# Reading an antibody interface with a DUF424 protein

The surface this antibody Fv covers is largely helical, bordered by strands and loops, and mixes charged side chains with hydrophobic ones. It belongs to a DUF424 domain-containing protein from Nitrososphaeria.

Target sequence: MNQNKIFALRKIKYQETTMINICDIELLDKEINKGDFIIQISKNYFLEEEIDEREAITMLKSSSVLNLVGNRIVKLALELRLAKENSIKVIDNIPFLMIFRFVGNY

Starting design: VH: QVQLQESGPGLVKPSQTLSLTCSFSGFSLSTDVVGVGWIRQPSGKGLEWLAYIYGKRFILYNPSLKSRLTISKDTSKNQVSLKITSVTAADTAVYFCARTKLEFFAYWGQGTLVTVSS VL: DIQMTQSTSSLSASVGDRVTITCRASQRIYNMLAWYQQKPGKAVKLLIYYASNLHSGVPSRFSGSGSGTDYTLTISSLQQEDFATYFCQQGLSYPVTFGQGTKLEIK

Structure prediction before any mutation:
């Protein structure tokens, strides 16, 4: 069975908060323009592990702080009803979505 | 059963606006969150993706034509529309609409020919 | 933009033949590739998605393979209805792009 590792994942832990950064794999190191500013979708912020769709869904469902970049991962978050379309910011034709939610512990 | 059908003017004069409509059966734009794209094919040539709409406002355009394209949907009529402004002979093509499956086009209409001629 | 190249524009074959059609991407596309069949006057049909997954209702004689930049559509035993033009499409990067097509003709 072919594995489609089409997302990049990095977990960033700061104090007691873990931010899950996921982007579409093709966006790594892409520079995008916001007016006169250049934003880089850096491997340092997004690539610890390449993951497939099933793994991405697991991370989306279990994470309290999500930083999502790209058409595929953002559409997947919308399909899972984790955010509304008006929460998406589009920069240089690339969607960006931050999600903050409480995920219960036990 | 998912079906799509394109409707267009057939003939358009240069510099005018080309308006296309895609009508659906087998799914509802009001209750289903689905993606619809437009693709064209000039005679004897390859396929060119034009535009895509997913949900209410998630819209992408081919950058080479972006300034001339407008995609919209009308959930009450179960339709998606595409407008192309300032047409030239280069816009003569068969125009397809298609329902997407992620980044691929799972169900296509049969296409509608649009000829740009004086 | 990712360029998709089908090096063969036309291919002749007979009913019963095993046929392969190739597609090359200008960069790695992580199996984000589809194959389509087009016949004159007919709706385009999706055959294969994710490089190797058979779309619903597509005969099992169609299969897809490949990785990285090089992908293949195979028809294991060509039927009369399979004479058509075949396109690949990358779905990795905006704008999505198509190969120029390979026309499969009766020998």
């Amino acid at each position: 069975m072919n594995q489609n590792k089409i997302f990049a994942l990095r977990k960033i832990k700061y104090q007691e908060t873990t931010m899950i950064n996921i982007c579409d794999i093709e966006l790594l190191d892409k520079e995008i323009n916001k007016g006169d500013f250049i934003i880089q979708i850096s491997k340092n912020y997004f690539l610890e592990e390449e993951i497939d769709e099933r793994e991405a869904i697991t991370m989306l469902k279990s994470s309290s702080v999500l930083n999502l970049v790209g058409n595929r991962i953002v559409k997947l978050a919308l399909e899972l009803r984790l955010a509304k379309e008006n929460s998406i910011k589009v920069i240089d034709n690339i969607p960006f979505l931050m999600i903050f939610r409480f995920v219960g512990n036990y | 059963q998912v079906q799509l059908q394109e409707s267009g003017p057939g003939l358009v004069k240069p510099s005018q606006t080309l308006s296309l409509t895609c009508s659906f059966s087998g799914f509802s734009l009001s209750t289903d969150v689905v993606g619809v794209g437009w693709i064209r094919q000039p005679s004897g040539k390859g396929l060119e993706w034009l535009a895509y709409i997913y949900g209410k406002r998630f819209i992408l355009y081919n950058p080479s034509l972006k300034s001339r394209l407008t995609i919209s949907k009308d959930t009450s009529k179960n339709q998606v529309s595409l407008k192309i402004t300032s047409v030239t002979a280069a816009d003569t093509a068969v125009y397809f609409c298609a329902r997407t499956k992620l980044e691929f086009f799972a169900y296509w209409g049969q296409g509608t020919l649009v000829t740009v001629s004086s | 933009d990712i360029q998709m190249t089908q090096s063969t524009s036309s291919l002749s074959a007979s009913v019963g033949d095993r046929v392969t059609i190739t597609c090359r991407a200008s960069q790695r596309i992580y199996n984000m590739l589809a194959w389509y069949q087009q016949k004159p006057g007919k709706a385009v049909k999706l055959l294969i998605y994710y490089a190797s997954n058979l779309h619903s209702g597509v005969p099992s004689r169609f299969s897809g393979s490949g990785s990285g930049t090089d992908y293949t559509l195979t028809i294991s035993s060509l039927q009369q209805e399979d004479f058509a033009t075949y396109f690949c499409q990358q779905g990795l990067s905006y704008p999505v792009t198509f190969g120029q097509g390979t026309k499969l003709e009766i020998k």

All structures are modelled, and all outcomes are predicted from them rather than measured. Numbering is sequential along each chain.

## 1. Heavy-chain Glu103→Gln + light-chain Ser93→Asn

Problem: Is this variant predicted to bind more strongly than the starting design?

Solution: No, it appears to bind far more weakly. Heavy-chain Glu103 lies against target Arg72 and forms a salt bridge with target Lys75, while light-chain Ser93 only grazes target Glu26. The variant cannot be placed reliably, but losing the negative charge is a plausible cause.

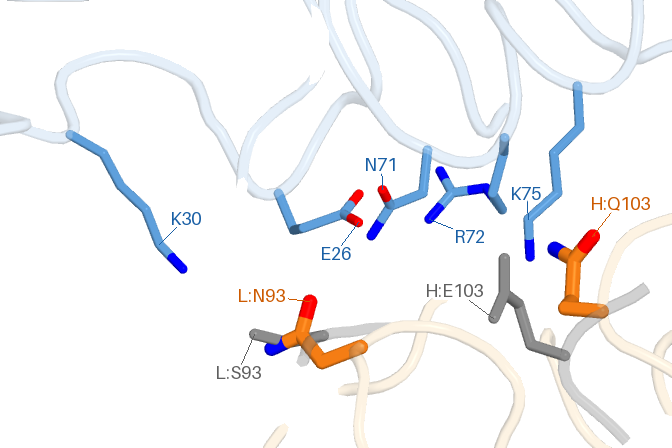
Heavy-chain Glu103→Gln + light-chain Ser93→Asn near target Glu26, Arg72 and Lys75, with old side chains gray, new ones orange and target residues blue. These views use one predicted model apiece and draw its polar contacts as dashes; the description keeps to bonds found in a majority of the models.

## 2. Heavy-chain Tyr54→Asn + light-chain Leu92→Phe

Problem: Is this pair deleterious to predicted binding?

Solution: Yes, severely. Heavy-chain Tyr54 rests on target Lys75, and light-chain Leu92 meets target Glu26 while its backbone hydrogen-bonds to target Arg72. No dependable pose emerges; asparagine may cover too little, or phenylalanine may fit poorly.

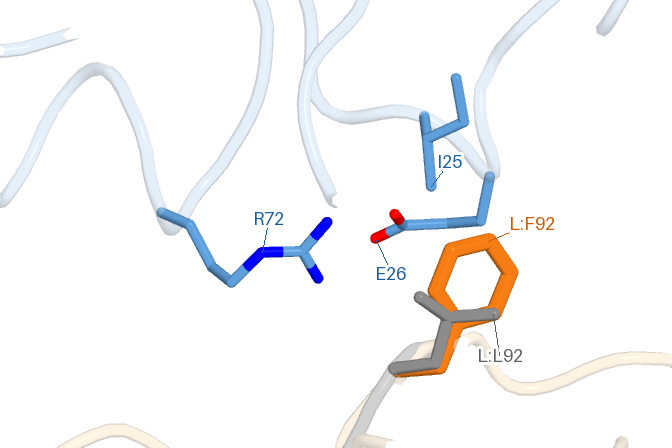
Light-chain Leu92→Phe, overlaid on the earlier pose, near target Ile25, Glu26 and Arg72.

## 3. Light-chain Ser52→Gln + Leu92→Met

Problem: How should this variant rank against the running best in predicted binding?

Solution: Far below it. Light-chain Ser52 hydrogen-bonds to target Asn2, and glutamine may be too long to do so. Methionine may also fit target Glu26 less well than branched leucine, though the new geometry is uncertain.

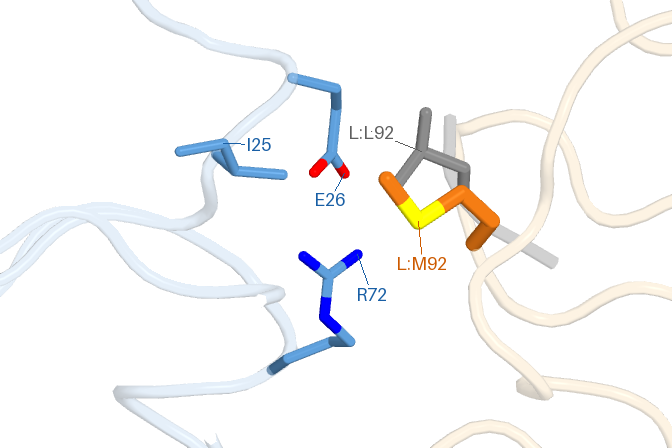
Light-chain Leu92→Met near target Ile25, Glu26 and Arg72.

## 4. Light-chain Tyr30→Phe + Tyr94→Ile

Problem: What do these substitutions do to predicted affinity?

Solution: They reduce it. Light-chain Tyr30 leans on target Ile25, and light-chain Tyr94 brushes target Asn71. Both hydroxyls disappear, but without a trustworthy pose the contacts do not explain the loss.

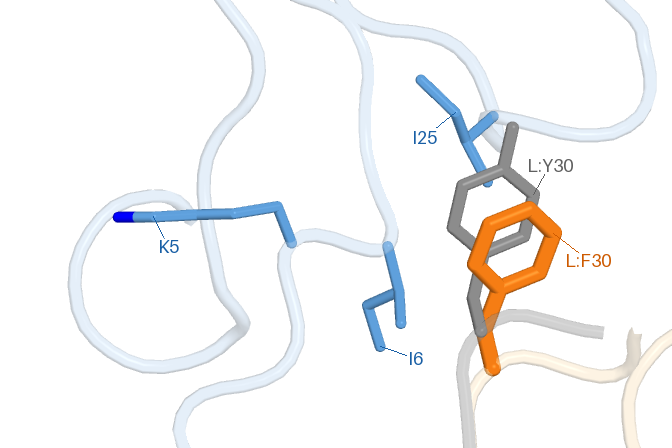
Light-chain Tyr30→Phe near target Lys5, Ile6 and Ile25.

## 5. Light-chain Met32→Asn + Leu92→Trp

Problem: Is this variant predicted to bind more strongly?

Solution: No, it appears to bind more weakly. Light-chain Met32 touches target Ile6, a hydrophobic partner probably less suited to asparagine. Tryptophan may also crowd target Glu26, although the variant's placement is unresolved.

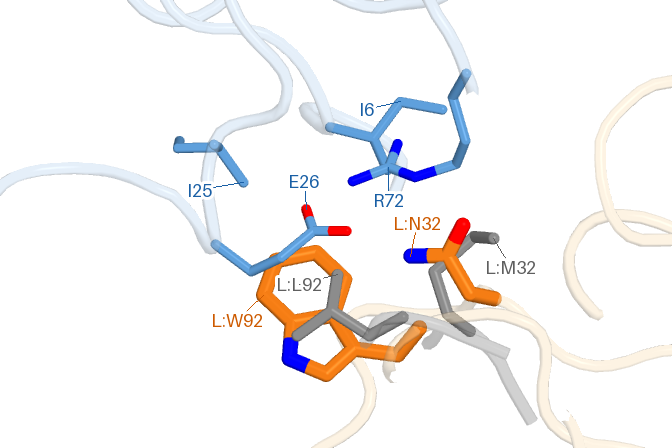
Light-chain Met32→Asn + Leu92→Trp near target Ile6, Glu26 and Arg72.

## 6. Heavy-chain Tyr52→Phe + Phe58→Asn

Problem: Is this pair expected to harm binding?

Solution: Yes, greatly. Heavy-chain Tyr52 hydrogen-bonds to target Lys75, and heavy-chain Phe58 sits against target Asn71, Lys75 and Pro95. The new arrangement is unclear, but losing either the hydroxyl or the hydrophobic bulk could be costly.

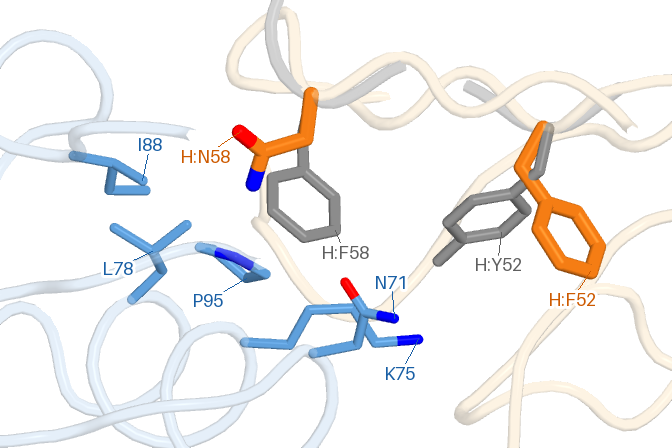
Heavy-chain Tyr52→Phe + Phe58→Asn, overlaid on the earlier pose, near target Asn71, Lys75 and Pro95.

## 7. Heavy-chain Gly55→Leu + Leu60→Asp

Problem: Where does this variant rank in modelled binding?

Solution: Below the running best. Heavy-chain Gly55 skims target Glu85, and heavy-chain Leu60 skims target Asn71 and Asn93. Such faint contacts explain little, and the variant has no reliable pose.

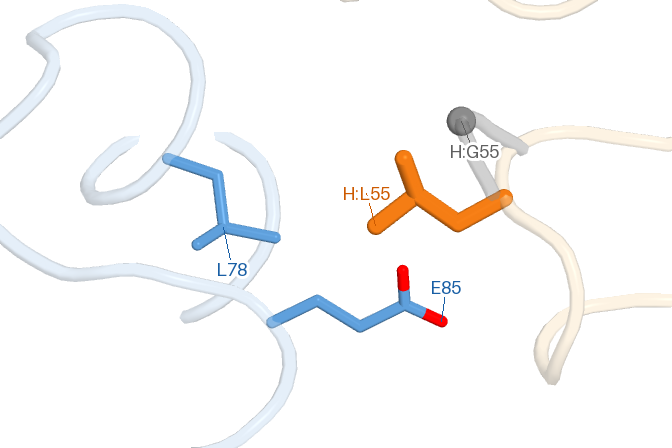
Heavy-chain Gly55→Leu near target Leu78 and Glu85.

## 8. Heavy-chain Glu103→Asn + light-chain Tyr94→Val

Problem: What does this pair do to computed affinity?

Solution: It reduces it sharply. Neutral asparagine cannot keep the salt bridge to target Lys75, which echoes variant 1. The pose is uncertain, however, and shrinking light-chain Tyr94 beside target Asn71 may contribute.

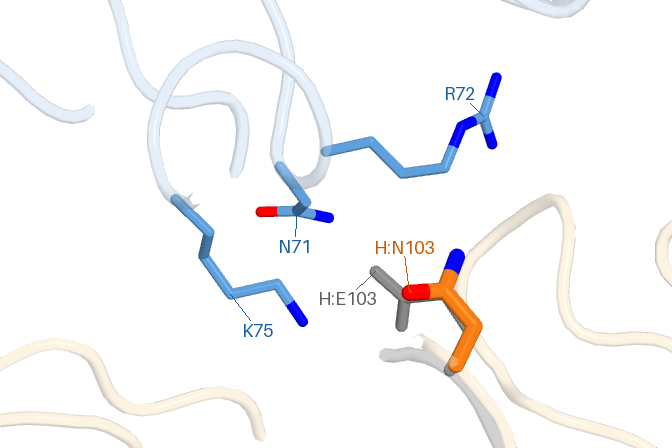
Heavy-chain Glu103→Asn, overlaid on the earlier pose, near target Asn71, Arg72 and Lys75.

## 9. Heavy-chain Val33→Leu + Phe58→Met

Problem: Is this variant predicted to bind more strongly?

Solution: Yes, it appears to bind far more strongly. Leucine reaches target Glu79, where valine has no steady contact. Methionine keeps target Lys75 and Pro95 and trades Asn71 for hydrophobic Ile88, perhaps because it can flex where a ring cannot.

Heavy-chain Leu60 and the backbone of heavy-chain Tyr61 also engage target Asn93, while light-chain Tyr30 replaces light-chain Met32 against target Ile6. Neither substitution can be credited alone, and both carry forward into the running best.

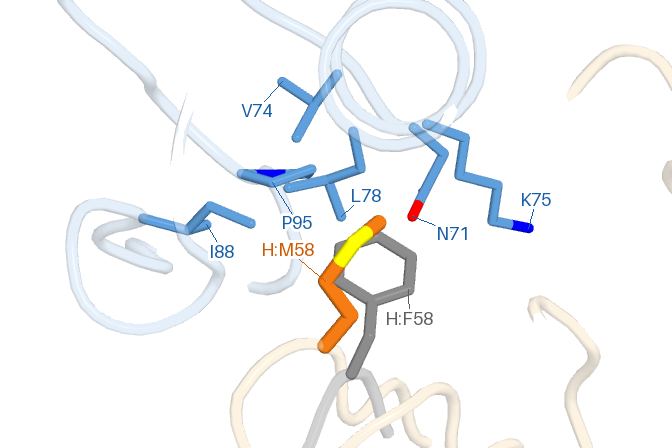
Heavy-chain Phe58→Met near target Lys75, Ile88 and Pro95.

## 10. Heavy-chain Tyr54→Leu + Arg57→Asn

Problem: Is this pair deleterious to predicted binding?

Solution: Yes, severely. In the running best, heavy-chain Tyr54 covers target Lys75, and heavy-chain Arg57 lies along target Glu85 and Asn86. Smaller side chains may lose that coverage, though no firm pose confirms it.

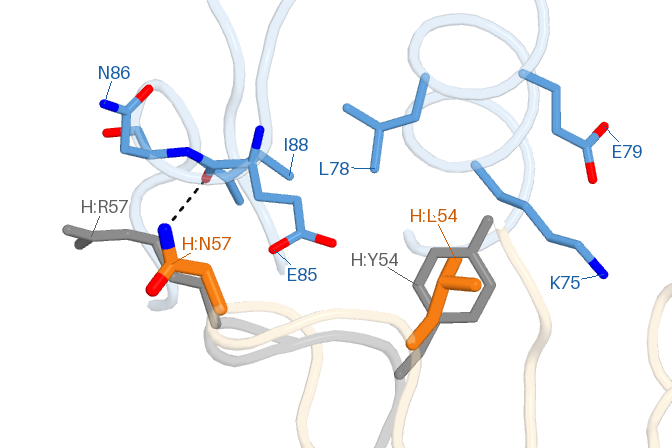
Heavy-chain Tyr54→Leu + Arg57→Asn near target Lys75, Glu85 and Asn86.

## 11. Heavy-chain Arg57→Asn + Met58→Tyr

Problem: How should this variant rank against the running best in predicted binding?

Solution: Below it. Arginine's packing against target Glu85 and Asn86 gives way to a backbone hydrogen bond to Glu85. Tyrosine hydrogen-bonds to target Asn71 but lacks methionine's contact with target Ile88. The new bonds apparently do not repay the lost packing.

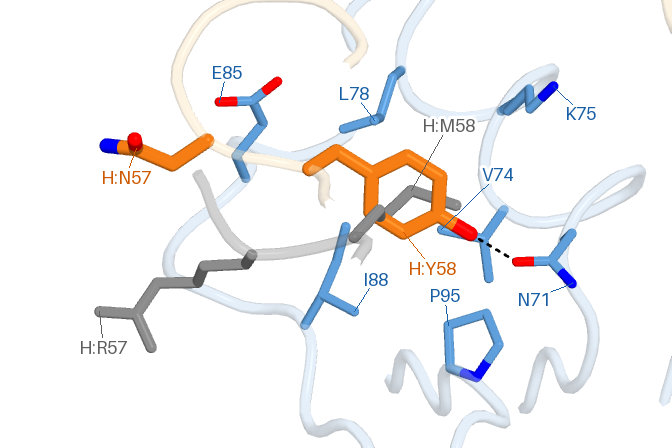
Heavy-chain Arg57→Asn + Met58→Tyr near target Asn71, Glu85 and Ile88.

## 12. Heavy-chain Tyr52→Arg + light-chain Tyr50→Ile

Problem: What happens to predicted affinity with this pair?

Solution: It falls. Arginine replaces tyrosine's hydrogen bond to target Lys75 with a probably repulsive positive charge, and heavy-chain Met58 shifts from target Lys75 to Glu85. Light-chain position 50 makes only glancing contact before and after.

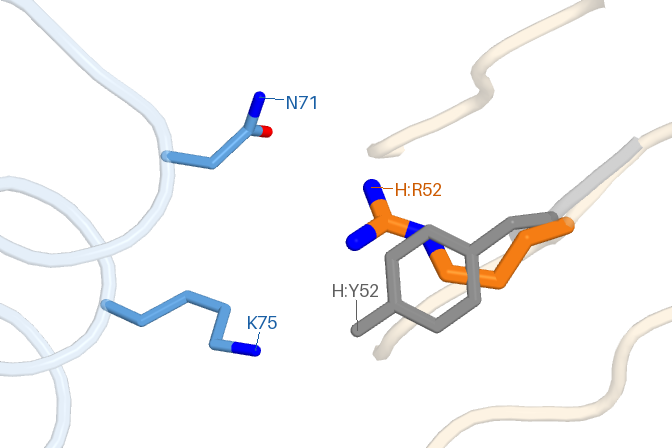
Heavy-chain Tyr52→Arg near target Asn71 and Lys75.

## 13. Heavy-chain Arg57→Asn + Glu103→Asn

Problem: Is this variant expected to bind more strongly?

Solution: No, it appears far weaker. It removes both the arginine lying along target Glu85 and Asn86 and the charge paired with target Lys75. No settled pose results, and either loss could matter.

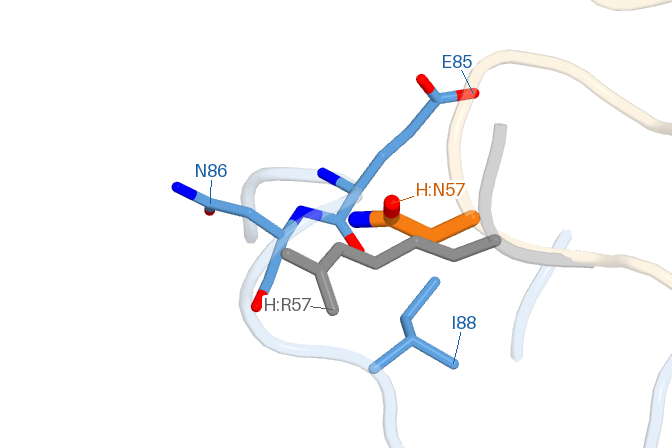
Heavy-chain Arg57→Asn near target Glu85, Asn86 and Ile88.

## 14. Heavy-chain Leu102→Glu + light-chain Val96→Trp

Problem: Is this pair deleterious to predicted binding?

Solution: No, it is advantageous, and both substitutions join the running best. Their own contacts do not explain why. Leucine grazes target Lys75, glutamate approaches the like-charged target Glu53, and light-chain position 96 has no steady target contact either way. The effect may be indirect: heavy-chain Tyr54 gains a hydrogen bond to target Glu79 as heavy-chain Leu33 loses contact there.

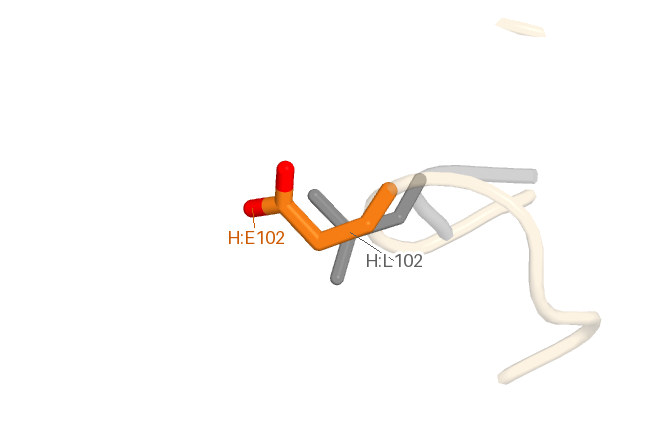
Heavy-chain Leu102→Glu, with no target residue close enough to draw.

## 15. Heavy-chain Tyr54→Leu + Arg57→Asn

Problem: Made on the updated running best, how does this pair rank in predicted binding?

Solution: Far below that reference. Leucine still meets target Lys75 but cannot hydrogen-bond to target Glu79. Asparagine bonds to target Glu85 but misses the backbone of target Asn86. Target Lys75 also loses its hydrogen bond from heavy-chain Tyr52 and its contact with heavy-chain Met58. Added packing by heavy-chain Leu33 apparently cannot compensate.

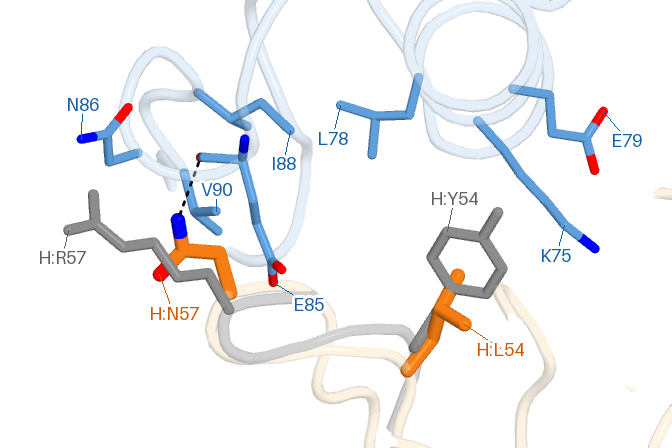
Heavy-chain Tyr54→Leu + Arg57→Asn near target Lys75, Glu79, Glu85 and Asn86.

## 16. Heavy-chain Tyr54→Trp + light-chain Tyr30→Arg

Problem: What do these substitutions do to predicted affinity?

Solution: They raise it, and both are kept. Tryptophan gives up the hydrogen bond to target Glu79 but spreads across target Lys75, Leu78 and Glu79. Arginine keeps target Ile25 and exchanges contacts with target Asn2 and Ile6 for a hydrogen bond to the target Lys5 backbone and a salt bridge with target Glu50. Light-chain Asn31 also gains a hydrogen bond to target Asn4. Broader packing and charge pairing may both help.

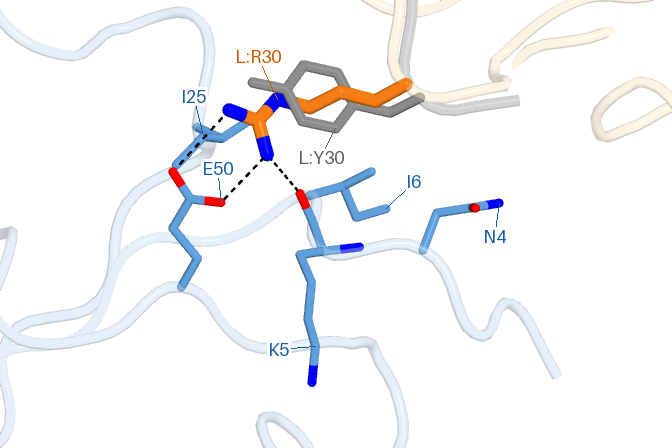
Light-chain Tyr30→Arg near target Lys5, Ile25 and Glu50.

## What the predictions favor

Variant 16 is the overall best, with predicted binding far above the start. It carries heavy-chain Val33→Leu + Tyr54→Trp + Phe58→Met + Leu102→Glu and light-chain Tyr30→Arg + Val96→Trp.

Final sequence: VH: QVQLQESGPGLVKPSQTLSLTCSFSGFSLSTDLVGVGWIRQPSGKGLEWLAYIWGKRMILYNPSLKSRLTISKDTSKNQVSLKITSVTAADTAVYFCARTKEEFFAYWGQGTLVTVSS VL: DIQMTQSTSSLSASVGDRVTITCRASQRIRNMLAWYQQKPGKAVKLLIYYASNLHSGVPSRFSGSGSGTDYTLTISSLQQEDFATYFCQQGLSYPWTFGQGTKLEIK

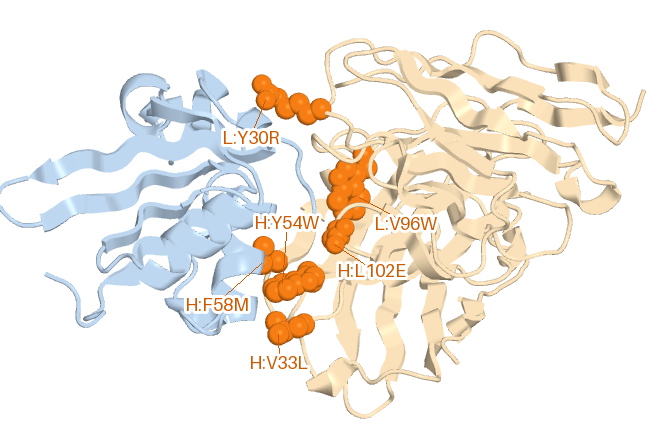
The final complex, with the target pale blue, the binder pale orange and side chains that differ from the start as orange spheres.

Because the substitutions come in pairs, preferences at single positions remain inferences. The predictions favor surrounding target Lys75 with heavy-chain partners: a negative charge at 103, a hydrogen-bonding tyrosine at 52, a broad aromatic at 54 and a flexible hydrophobic side chain at 58 that also reaches target Ile88. Heavy-chain Leu33 and Arg57 extend this patch to target Glu79, Glu85 and Asn86. On the light chain, they favor arginine at 30 facing target Glu50, and leucine at 92 against target Glu26.

They disfavor neutralizing heavy-chain Glu103, placing a positive charge beside target Lys75, shortening heavy-chain side chains 54 and 57, and putting a longer or bulkier residue at light-chain 92.